The target is a putative D-mannonate oxidoreductase from the Bacteroidota/Chlorobiota group. Its site is mostly loops, mixing charged and aromatic side chains with accessible backbone.

Target sequence: MLKDKIVIVIGGGGLIGREIVKDARLKGATVIDTDIVYDTDWEKGTYKLDVTSPEAIDTLISEVVNRYDRIDGLVNSGYPRTKDWGAFFEDIPLESWRKNVDWQLNSCFYVCQKVLEVMKEQGYGSIVNFGSIYGVVGNDFTIYEGYGGTSPAAYTAIKAGIINFSRYLASYFGKYGIRVNVVSPGGIIDKQDPSFIERYSAKSPLKRLGRPEECAPAVSFLLSDGASFITGHNLMVDGGWTAI

The starting design is a 94-residue minibinder that meets this site with its first helix and a long loop.

Starting sequence: STEEEEEAAERAFEYHNLLNIIQHNYKEMAKRGASEEALQQLRDAIAQAKALIAAEGDDDSDIYYGPSDQPFSPQLLPEPGQRLLQRVQEVVAQ

Every structure here, and every verdict on binding, is computed rather than measured. Each round edits the best design so far, the incumbent, and only improvements carry forward.

Round 1 changes G to E at position 66 and P to Y at position 67, both in the loop. Here the pair lowers predicted binding. The old residues made a backbone hydrogen bond to target R81 and rested against target G14, respectively. Their bulkier replacements only graze the surface, and either could be responsible.

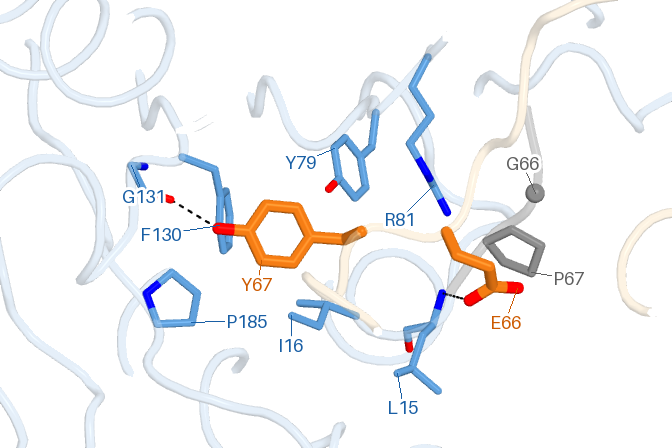
G to E at 66 and P to Y at 67 near target L15, Y79 and R81, with the old binder overlaid on the new pose (old side chains gray, new orange, target blue). Each close-up shows one of several predicted models, with close polar atoms joined by dashes; a bond that most other predictions lack is treated as absent in the text.

Round 2 brings K to A at helix position 27 and D to N at loop position 69. Predicted affinity is maintained. Position 27 gives up a salt bridge with target D91, while position 69 stays against target Y79. The bridge may be dispensable, or its loss offset.

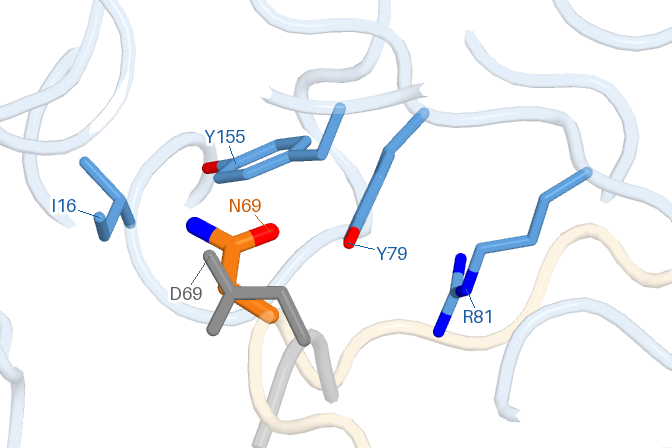
D to N at 69, with target Y79, R81 and Y155.

Round 3 tries F to N at position 13, in the first helix. This variant is predicted to bind worse than the incumbent. Phenylalanine lay against target K83, whereas asparagine finds no lasting partner. Losing that contact without a replacement probably explains the drop.

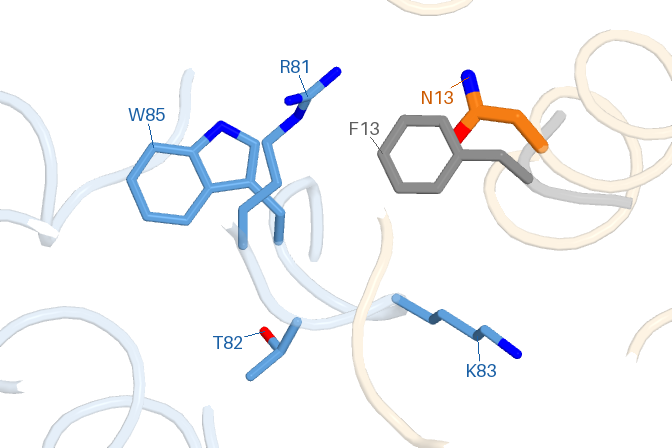
F to N at 13, with target R81, K83 and W85.

In round 4, given Y to F at position 65 and P to K at position 67, modelled binding rises. Both loop edits are kept. Lacking a hydroxyl, ring 65 loses its hydrogen bond to target D50, but adds target T52 to its contacts with I36 and P80. Lysine, which has the backbone NH that proline lacks, forms a backbone hydrogen bond with target L15. Neither edit can claim the credit alone.

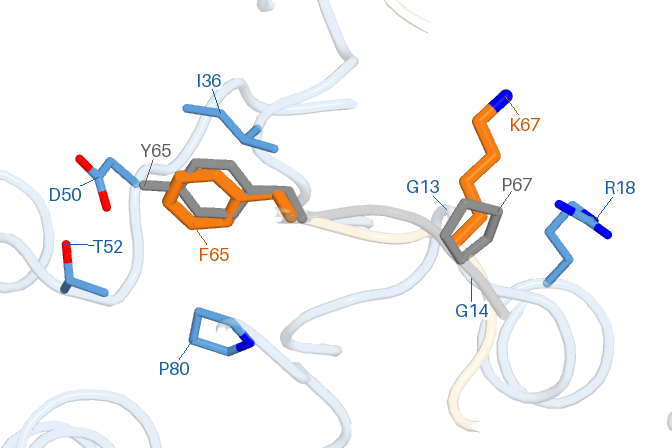
Y to F at 65 and P to K at 67, with target G14, I36, D50, T52 and P80.

Round 5 combines F to Q at position 13 with F to L at loop position 72. Relative to the incumbent, the computed interaction is neither stronger nor weaker. Glutamine gives up target R81 and W85 but still touches K83 and hydrogen-bonds to its backbone. Position 72 shifts its backbone hydrogen bond from target Y147 to Y144. These trades may balance.

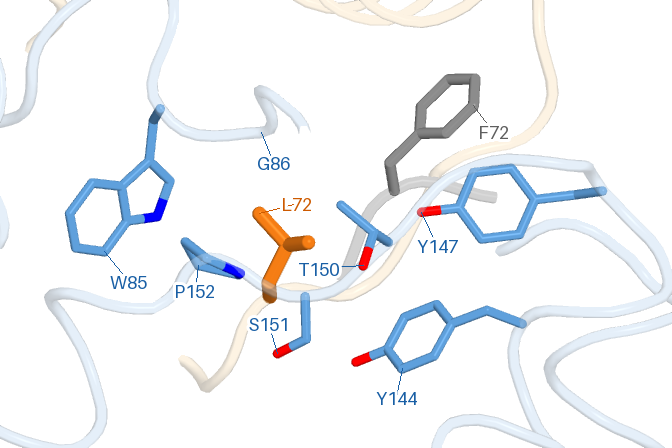
F to L at 72 near target Y144, Y147 and P152, with the old binder overlaid on the new pose.

Round 6, I to Y at position 21 in the first helix, yields a weaker predicted binder. Isoleucine only brushed the target. Tyrosine settles against target G148, but binder F13 loses target R81 and W85, and binder F72 loses its hydrogen bond to target Y147. The larger ring may unsettle the surrounding fit.

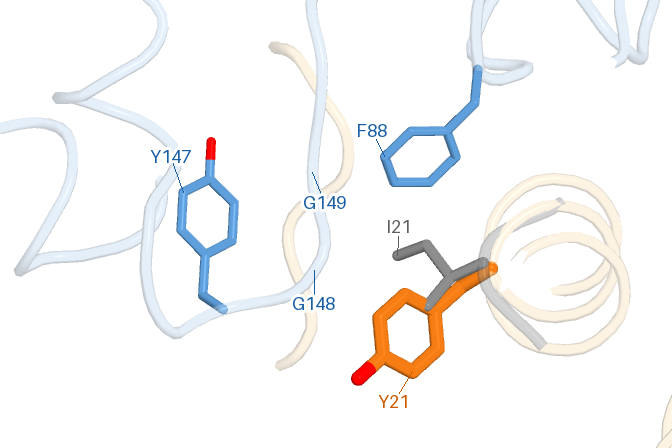
I to Y at 21, with target F88, Y147 and G148.

Round 7 changes Q to N at loop position 75. Here predicted binding holds steady. Glutamine hydrogen-bonded to the backbone of target Q192 and leaned on D193. The shorter asparagine hardly reaches the target, suggesting those contacts add little.

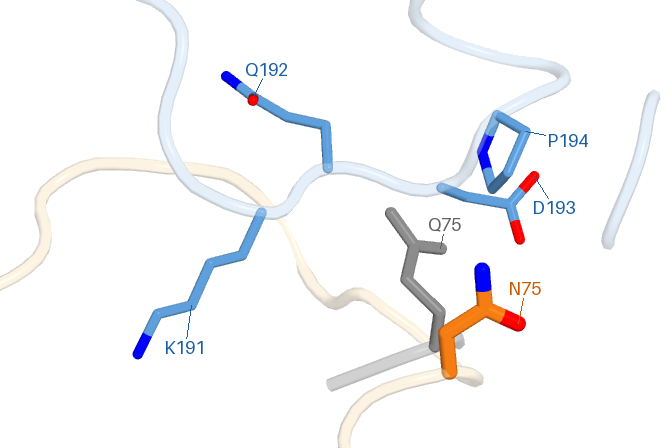
Q to N at 75, with target Q192, D193 and P194.

Round 8 brings N to Q at position 17, in the first helix. Predicted affinity improves, and the edit stays. Asparagine merely skimmed target G86, while glutamine hydrogen-bonds to the target backbone at both K83 and G86. One extra methylene apparently puts the same amide within reach.

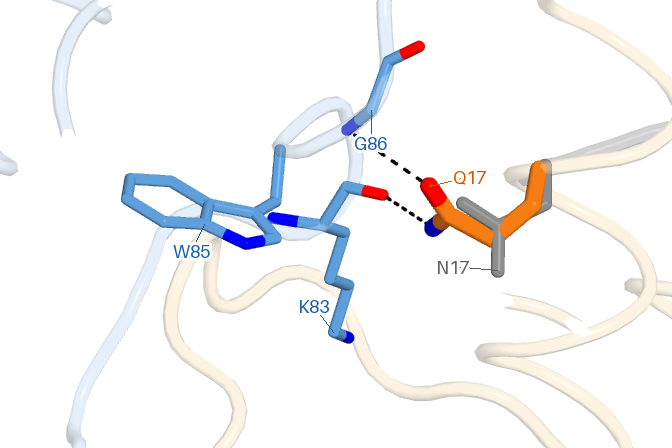
N to Q at 17, with target K83, W85 and G86.

Round 9 pairs Q to N at position 17 with A to K at position 54, in the second helix. The variant is expected to bind worse than the incumbent. Position 17 loses its hydrogen bonds, and position 54 makes no lasting target contact either way, so the reversal is the likelier cause.

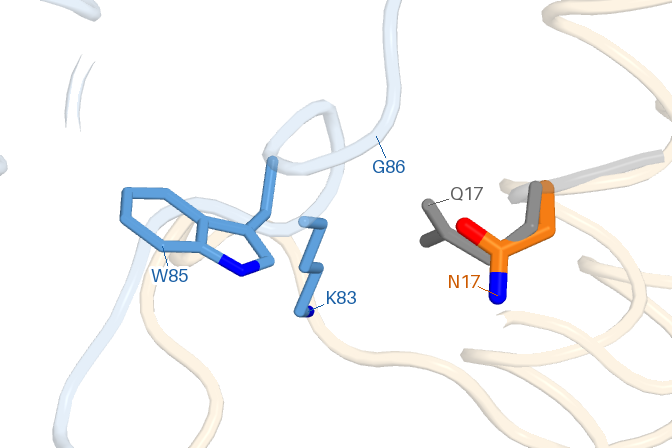
Q to N at 17, with target K83, W85 and G86.

In round 10, given K to I at position 27, modelled binding drops. The salt bridge with target D91 disappears, and binder Q70 loses its hold on target I188. Since the alanine variant in round 2 tolerated losing the bridge, isoleucine's branched shape may contribute, though that round's second edit clouds the comparison.

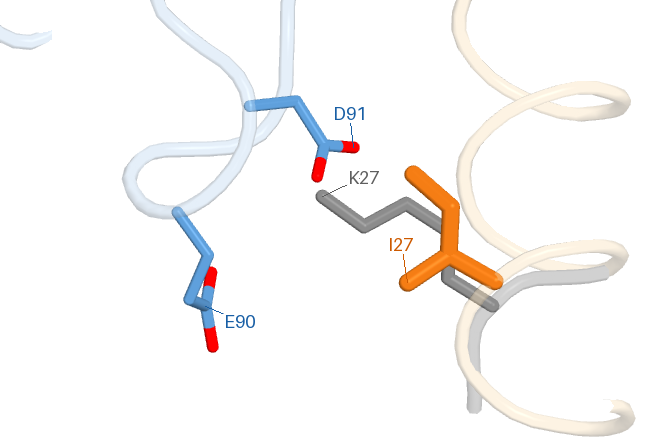
K to I at 27, with target E90 and D91.

Round 11 tries F to V at position 65. Relative to the incumbent, the computed interaction is weaker. Valine still touches target I36 and P80 but no longer reaches D50 or T52, so it probably underfills the patch that the ring covered.

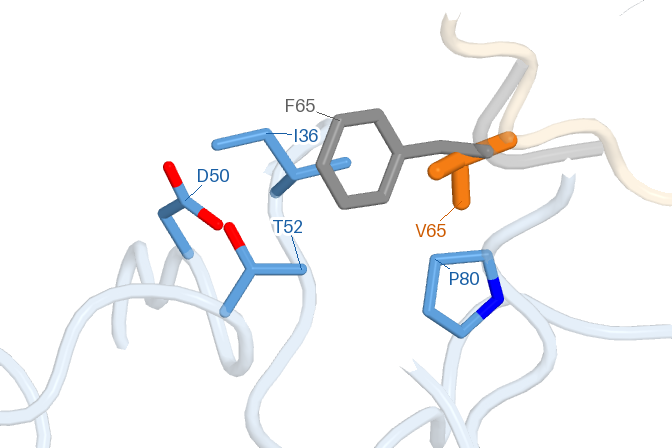
F to V at 65, with target I36, D50, T52 and P80.

Round 12, F to D at position 13, yields an equally effective predicted binder. The ring's packing against target R81, K83 and W85 gives way to a salt bridge with R81. Charge pairing seems to compensate, an option neutral asparagine lacked.

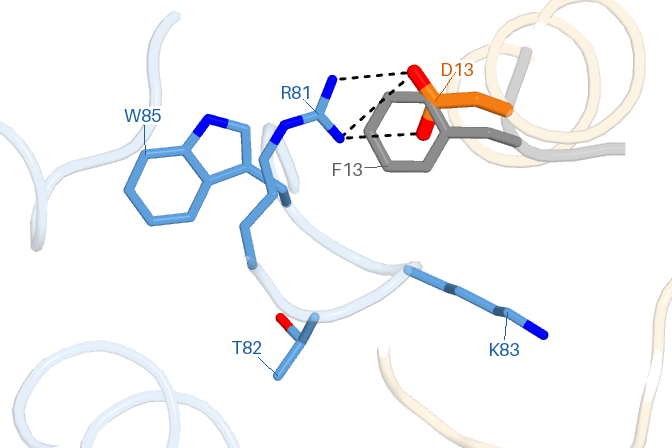
F to D at 13, with target R81, K83 and W85.

Round 13 changes I to Y at loop position 63. Here the edit lowers predicted binding sharply. Tyrosine retains isoleucine's contacts with target P80 and W103 and adds I36 and T52. However, binder F65 loses target T52, binder S68 loses target L15, and binder D69 loses its hydrogen bond to target Y155. The added bulk plausibly pushes the loop out of place.

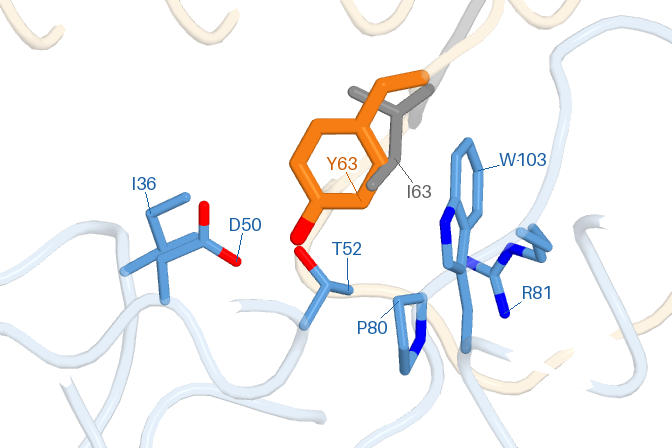
I to Y at 63, with target I36, T52, P80 and W103.

Round 14 brings L to V at loop position 76. Predicted affinity improves, and valine is kept. Leucine rested against target K191, whereas valine pairs with it through a backbone hydrogen bond. Valine's preference for extended backbones may help, though contacts also shift elsewhere: binder N20 gains a hydrogen bond to the backbone of target D84, while binder S68 loses those to target R81 and D190.

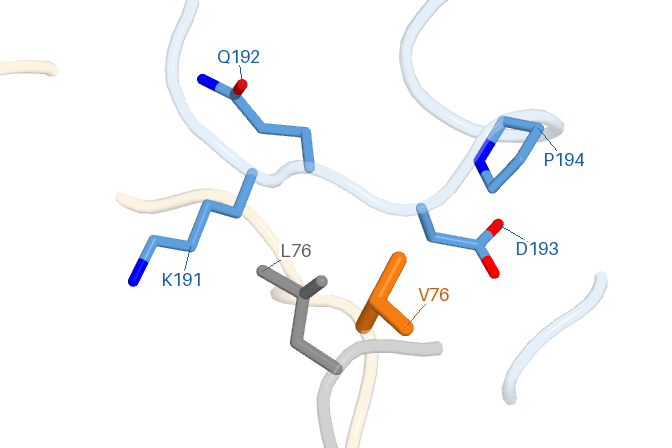
L to V at 76, with target K191, Q192 and D193.

Round 15 tries Q to Y at position 75. The variant is predicted to bind on par with the incumbent. Glutamine by now rests on target K191. Tyrosine spreads across target D190, K191 and Q192 and hydrogen-bonds to D190. The contacts do not explain why this brings no gain.

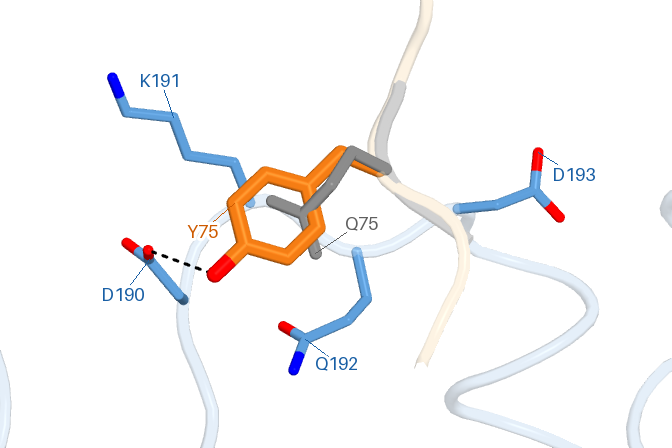
Q to Y at 75, with target D190, K191 and Q192.

The best design is therefore the incumbent from round 14, predicted to bind far better than the start. It carries N to Q at position 17, Y to F at position 65, P to K at position 67 and L to V at position 76, and its interface is modelled with confidence.

Final sequence: STEEEEEAAERAFEYHQLLNIIQHNYKEMAKRGASEEALQQLRDAIAQAKALIAAEGDDDSDIYFGKSDQPFSPQVLPEPGQRLLQRVQEVVAQ

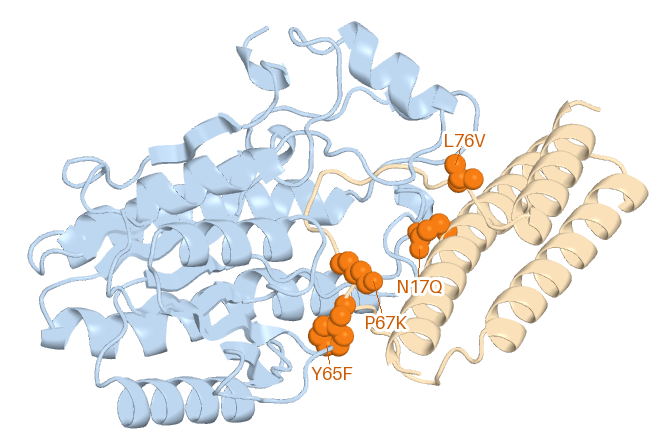
The final complex, with the target pale blue, the binder pale orange and side chains that differ from the start as orange spheres.

Against this target, the predictions favor carefully sized side chains and hydrogen bonds to the target's loop backbone. In the binder's loop, that means isoleucine at 63 and phenylalanine at 65 around target P80, lysine at 67 (tested only together with the edit at 65), and valine at 76. Position 75 is permissive.

On the binder's first helix, they favor an amide with glutamine's reach at 17, and a residue at 13 that engages target R81 or K83, whether by packing or by polar contact. They disfavor tyrosine at 21 and especially 63, asparagine at 13, isoleucine at 27, valine at 65, and glutamate at 66 combined with tyrosine at 67. A larger side chain that touches more of the target can still be a poor trade when other binder residues lose their grip.